The target is YheE from Bacillaceae.

Target sequence: MFSHFQYKSVGLKARKPKWEISFFYQGSYYRALYLHDGQFDWFEPAPPESEQEKLQSQIHELMLFHVYEK

Starting nanobody, numbered sequentially rather than by an antibody scheme: EVQLVESGGGTVQPGGSLRLSCEVSGTTSPIVIMGWDRQAPGKQRELVATIENDGETDYADSVKGRFAISRDKDKNTVYLEMNNLKPEDTAVYYCDVNLYDRGRFKIDESWGQGTQVTVSS

Predicted complex (target, then binder):
């Protein structure tokens, strides 16, 4: 499980919005750009590749509840 | 199928006012951004104004202070009040929205067929 999920809007007011997201997972701090097409651009260090699918699925749900379903 | 119906266009004299409306229907997808684009003959389509689902607005520099965007969340309707209209505002105005596709985790854009605004003496 990860904690301290944060997000903020970044970039221009274009029709392809993106967000900078951050969180803690297993004692490490991770940051990424969450793109309008659901893809992630991880800043370094990225989470281990074996963990990314699970983390990304959870982040999709957080974005839905906190950003899209308002 | 999502439908966007624009109305309120027309011909006015310089200095005049118009109010555009756009009603969005046929979808249960979250609407993330609503707004208006315009395209004059021979020119590129440009963003005019946007309003996000949290109420934050933004405007093109050329319309700041003259145009006001607003929305009615209960009716999924976005409005553009256009005041002190100038000949350079002549264009087709398109209602343009961003919807979230849960199945693909992506934000898609949809736009209407447009409504003509003509400013001439």
């Amino acid at each position: 499980m990860f904690s301290h999920f944060q997000y903020k809007s970044v970039g221009l007011k274009a029709r392809k919005p993106k967000w900078e997201i951050s969180f803690f997972y297993q004692g490490s701090y991770y940051r990424a750009l969450y793109l309008h097409d659901g893809q992630f651009d991880w800043f370094e260090p990225a989470p281990p590749e074996s963990e990314q699918e699970k983390l990304q699925s959870q982040i999709h749900e957080l974005m839905l509840f906190h950003v899209y379903e308002k | 199928e999502v439908q966007l119906v624009e109305s309120g266009g027309g011909t006015v004299q310089p200095g005049g006012s118009l109010r555009l409306s756009c009603e969005v229907s046929g979808t249960t997808s979250p609407i993330v951004i609503m707004g208006w684009d315009r395209q004059a003959p021979g020119k590129q389509r440009e963003l005019v104004a946007t309003i996000e689902n949290d109420g934050e607005t933004d405007y093109a520099d050329s319309v700041k202070g003259r145009f006001a965007i607003s929305r009615d969340k209960d009716k999924n309707t976005v409005y553009l009040e256009m005041n002190n209209l100038k000949p350079e505002d002549t264009a087709v105005y398109y209602c343009d929205v961003n919807l979230y596709d849960r199945g693909r985790f992506k934000i898609d854009e949809s736009w209407g067929q447009g409504t003509q605004v003509t400013v001439s003496s």

All structures and effects described here are computed predictions about the interface, not measurements.

What happens when the starting nanobody takes P30K in CDR1 with V97Y and Y100I in CDR3?

Result: The predicted effect is strongly negative. P30 originally rests against the target's Y68, Y100 against its L64 and Y68, and V97 grazes its R15. The variant has no reliable pose, so losing the ring over that helix is only a possible cause.

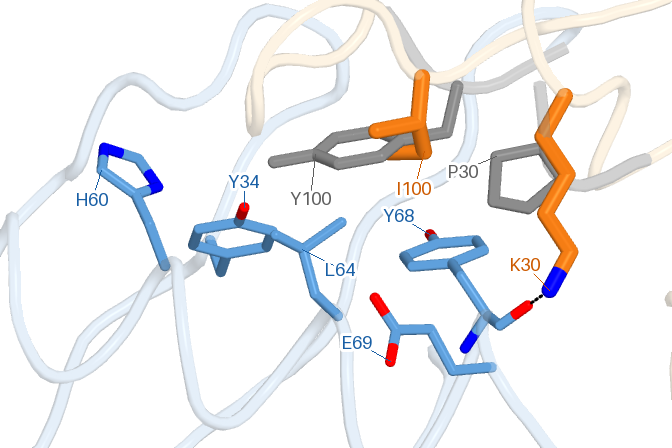
Y100I and P30K near target L64, Y68 and E69, with old side chains gray, new ones orange and target residues blue. Dashes in these pictures mark polar contacts in a single prediction; the discussion ignores those that don't recur across predictions.

How does the starting design respond to I33L in CDR1 and D58G in CDR2?

Result: It is predicted to bind worse. I33 lies against the target's P17, and D58 against its K13. Leucine branches differently and glycine has no side chain, but without a dependable pose neither can be blamed.

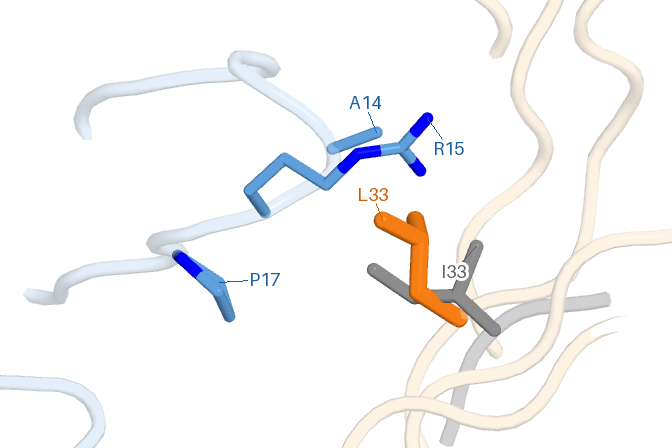
I33L beside target A14, R15 and P17.

What about V32S and G35K in CDR1, together with D58E?

Result: These changes are expected to hurt badly, and the model cannot place the variant with confidence. Serine takes away V32's nonpolar contact with the target's Y68. Lysine brings bulk and positive charge where G35 brushes the target's positive R15, which may be unfavorable.

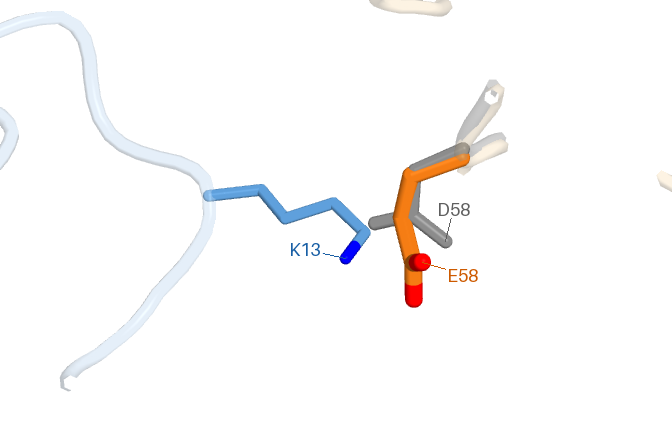
D58E near target K13, with the variant overlaid on the earlier pose.

Suppose the nanobody takes P30D, N98T and Y100D?

Result: The set is predicted to be very harmful, and the pose is uncertain. N98 originally hydrogen-bonds to the target's R15. The aspartates replace residues lying against the target's Y68, and charge plausibly suits that largely nonpolar patch poorly.

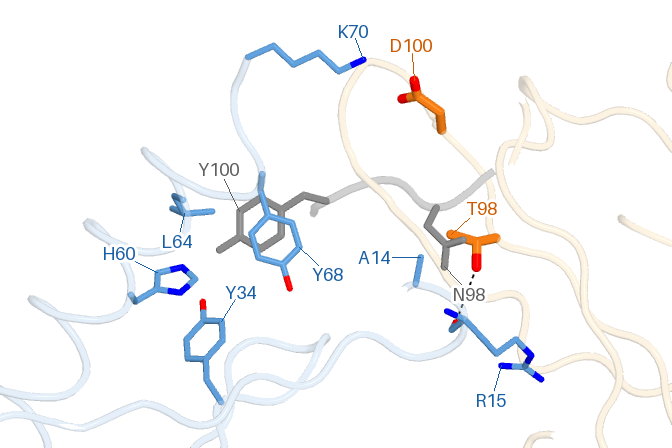
N98T and Y100D near target R15, L64 and Y68.

What comes of E52Q in CDR2 with K106R and I107L in CDR3?

Result: The predicted effect is positive, and this becomes the working design. R106 stays against the target's D37, preserving positive charge beside an acid. L107 keeps the target's P17, H36 and Y68 and the backbone hydrogen bond to H36, though not W19. Q52 now skims the target's L12, which E56 also reaches, and N53 gains a hydrogen bond to the target's Y68 backbone. No single change can be credited.

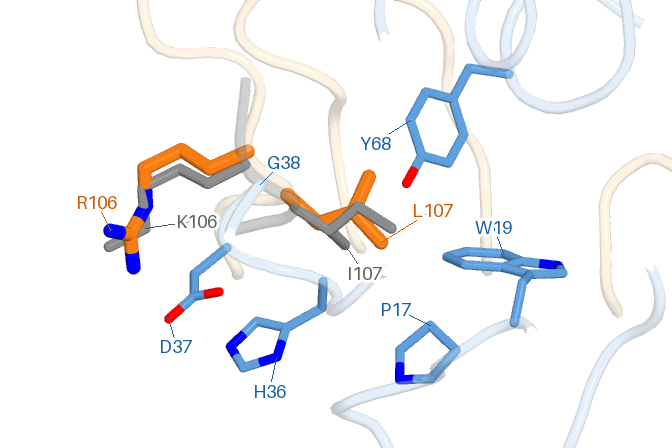
I107L and K106R among target P17, H36, D37 and Y68.

How do T50I and E56Y, both in CDR2, fare on that working design?

Result: They are predicted to be helpful, and both are carried forward. T50 only grazes the target's R15, whereas I50 settles against its A14, a reasonable nonpolar pairing. However, Y56 gives up E56's contact with the target's L12, and N98 loses its bond to the target's R15 backbone. The contacts explain the gain only partly.

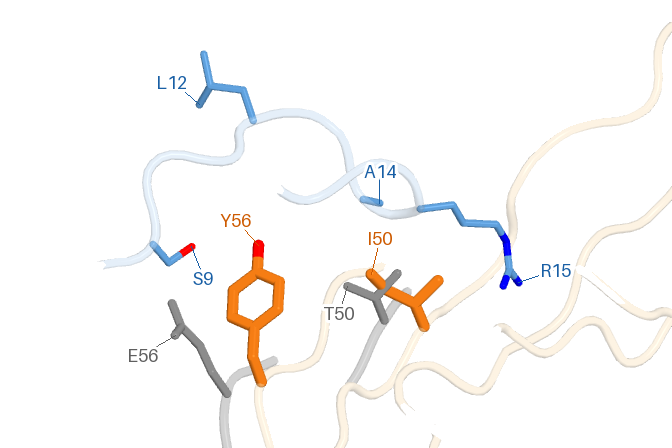
T50I and E56Y near target L12, A14 and R15.

What do I50W, Q52L and R102I do?

Result: The variant is predicted to bind much worse. W50 and L52 both reach the target's L12, but I102 cannot form R102's salt bridge to the target's E69. The nanobody's framework D37 also loses its salt bridge to the target's R15. The added nonpolar contact apparently does not repay the lost charge pairing.

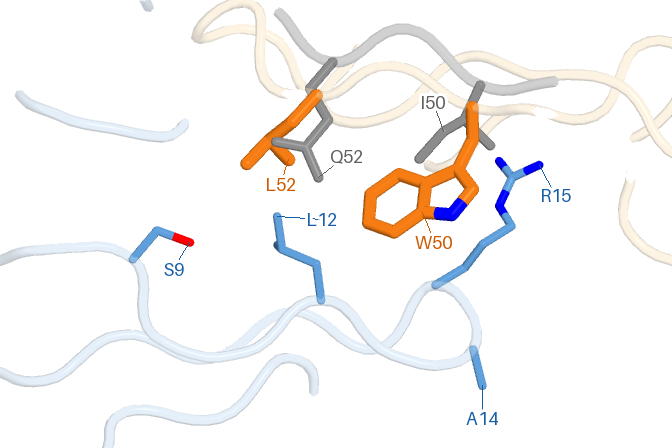
I50W and Q52L near target L12, A14 and R15.

Where do P30K and L107F lead?

Result: The predicted effect is strongly negative, with no trustworthy pose. In the working design, P30 touches the target's Y68 and E69, and L107 nestles among its P17, H36 and Y68. Phenylalanine may crowd that site, though P30K could equally be responsible.

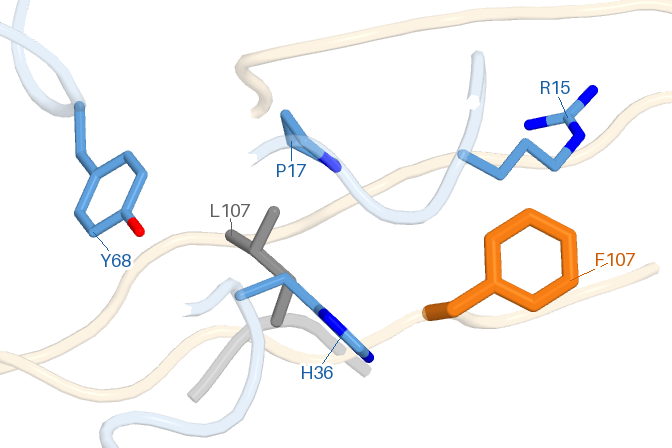
L107F among target P17, H36 and Y68, overlaid on the earlier pose.

What follows from N53T in CDR2 with F105M and L107M in CDR3?

Result: This trio is expected to hurt considerably. M107 retains leucine's contacts and adds the target's W19. M105 still touches the target's H60 but loses F105's backbone hydrogen bond to its G38. T53 keeps the bond to the target's V67 backbone but not to Y68, and D96 and N98 lose hydrogen bonds to the target's R15. These scattered losses may explain the decline.

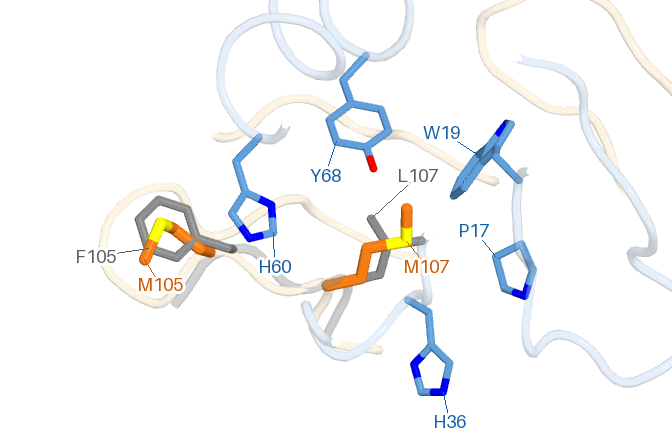
L107M and F105M near target W19, H36, H60 and Y68.

How does CDR3 take N98W, Y100F and F105Y?

Result: The variant is predicted to bind better and becomes the working design. The pose shifts. W98 trades asparagine's hydrogen bond to the target's R15 for contact with its K16 and P17. F100 still covers the target's L64 and Y68 and adds E69. Y105 gives up the backbone bond to the target's G38, but hydrogen-bonds to its Y34 and spreads across G38, H60, L64 and Y68. P30 leaves the interface. Broader aromatic coverage plausibly helps, though the three changes are not separated.

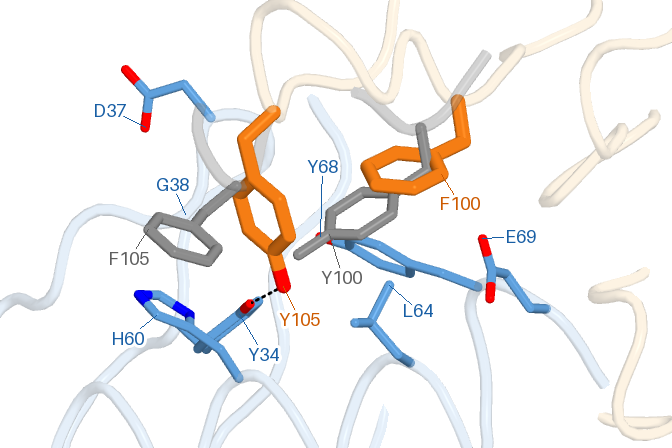
F105Y and Y100F near target Y34, H60, L64 and Y68.

What if Y59S in CDR2 joins Y105I and R106I?

Result: A large negative effect is predicted, and the pose becomes unreliable. Y59 only brushes the target's L12. Y105 and R106, however, hydrogen-bond to the target's Y34 and H36 respectively, and isoleucine's side chain can do neither, making these the likelier causes.

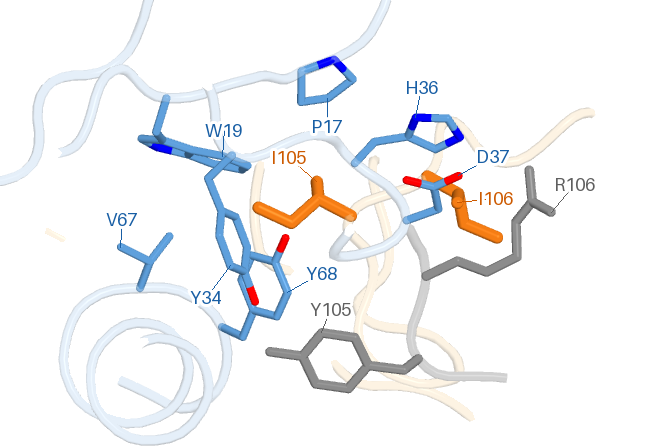
Y105I and R106I near target Y34, H36 and D37, overlaid on the earlier pose.

What is the effect of S29R in CDR1 with I50T and T57I in CDR2?

Result: They are predicted to be harmless but no help, so the working design stays. Positions 29 and 57 make no lasting contact before or after. In the shifted pose, I50 touches the target's G11 and L12; threonine keeps L12, which seems sufficient.

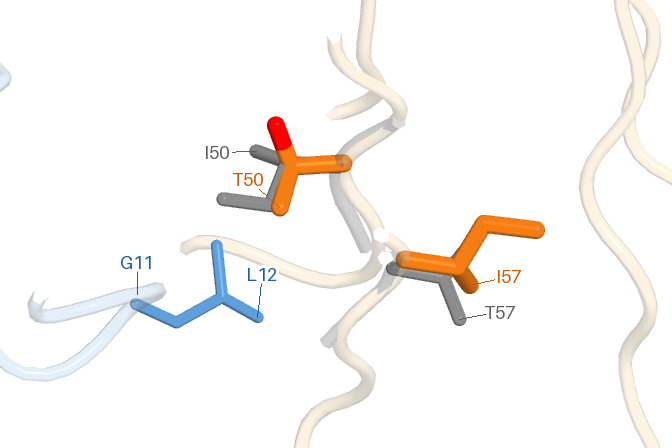
I50T and T57I, with target G11 and L12.

And I33V paired with I50T?

Result: Predicted binding is essentially unchanged, and neither is kept. The shorter V33 holds the target's P17 but lets go of its W19, which the neighboring V32 picks up, perhaps in compensation. T50 again retains the target's L12.

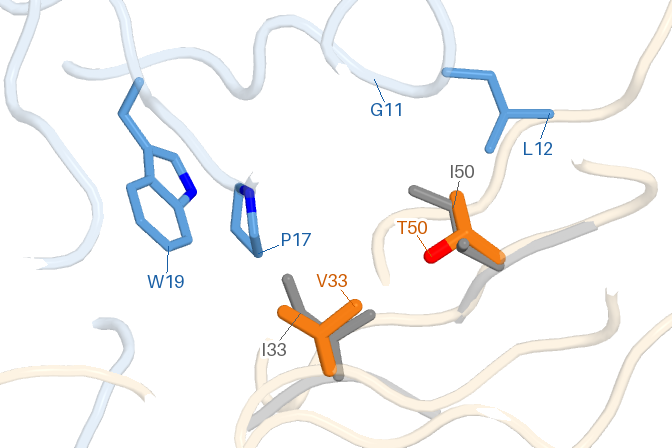
I33V and I50T near target G11, L12, P17 and W19.

How do Y56N, D58L and R106H play out?

Result: They are predicted to be very harmful. Y56 now lies along the target's S9 and G11, and the smaller asparagine loses both. L58 touches the target's L12 and K13 but lacks D58's hydrogen bond to the L12 backbone. H106 bonds to the target's D37 backbone instead of H36. A loosened hold on the target's S9 to L12 stretch may account for much of this.

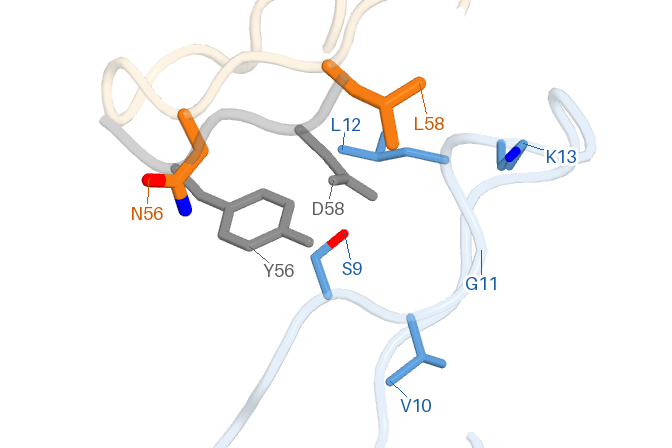
D58L and Y56N beside target S9, G11, L12 and K13.

What happens with Q52L, Y59F and R102S?

Result: Much worse binding is predicted. L52 still touches the target's W19 but loses glutamine's hydrogen bond to it and the contact with V67. S102 abandons the salt bridge to the target's E69, and D54 loses its bond to the target's Y7. F59 grazes the target's L12 as before, so the polar losses are the likelier explanation.

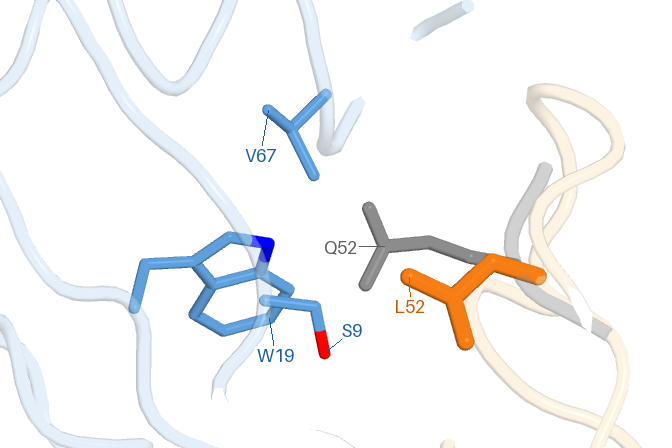
Q52L beside target S9, W19 and V67.

What about I33L with R102M and E109M in CDR3?

Result: The changes are expected to hurt. Uncharged methionines remove the salt bridges from R102 to the target's E69 and from E109 to its R15. L33 keeps the target's P17 but not W19. V33 does likewise without penalty, which points toward the charges, although leucine's different shape could also matter.

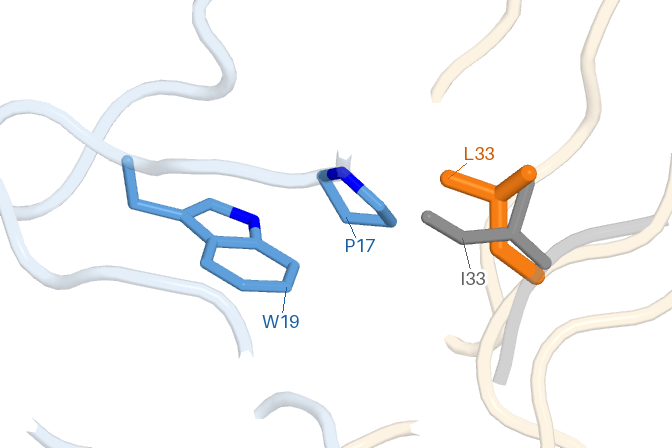
I33L beside target P17 and W19.

What do S29R and I50T do on their own?

Result: The predicted effect is neutral, and the working design stands. R29 finds no steady partner, and T50 keeps the target's L12 while losing G11. The matching outcome with T57I included suggests that position 57 tolerates that change too.

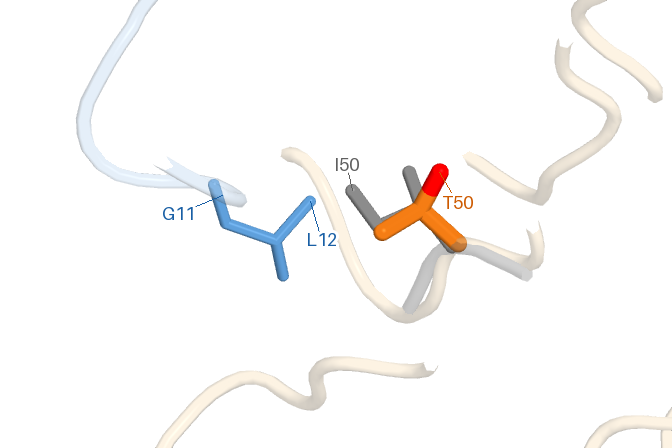
I50T beside target G11 and L12.

The best design is the one from the round that introduces N98W, Y100F and F105Y, and it also carries T50I, E52Q, E56Y, K106R and I107L. It is predicted to bind far better than the start, with a confidently modelled interface.

Final sequence: EVQLVESGGGTVQPGGSLRLSCEVSGTTSPIVIMGWDRQAPGKQRELVAIIQNDGYTDYADSVKGRFAISRDKDKNTVYLEMNNLKPEDTAVYYCDVWLFDRGRYRLDESWGQGTQVTVSS

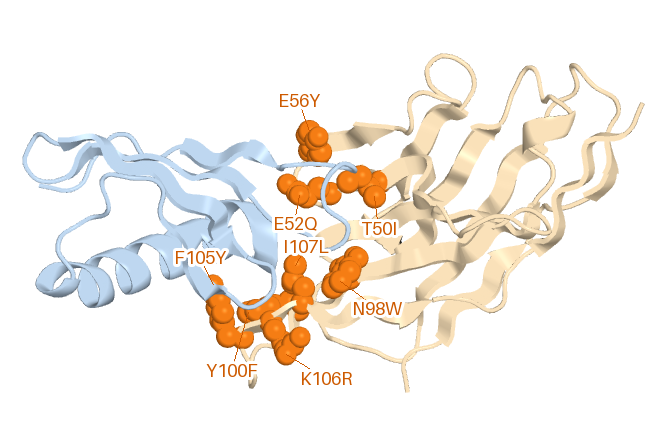
The final complex, with the target pale blue, the nanobody pale orange and changed side chains as orange spheres.

What, then, does YheE want? The predictions favor aromatic CDR3 side chains: W98 against the target's K16 and P17, and F100 and Y105 over its L64 and Y68, with the tyrosine hydrogen-bonding to Y34. Position 107 suits leucine or isoleucine among the target's P17, H36 and Y68, and position 33 suits isoleucine or valine against its P17.

Around this core, the predictions favor polar partners: R102 for the target's E69, E109 for its R15, R106 for its H36 and D37, and Q52 for its W19. N53 and D54 bond to the target's V67 backbone and Y7 respectively, while Y56 and D58 hold its S9 to L12 stretch. Position 50 accepts isoleucine or threonine, and positions 29 and 57 appear tolerant.

The predictions disfavor removing the rings at 100 and 105, placing bulk at 35 or 50, and trading salt bridges or hydrogen bonds for aliphatic side chains. Because these changes come in groups, each individual preference remains an inference.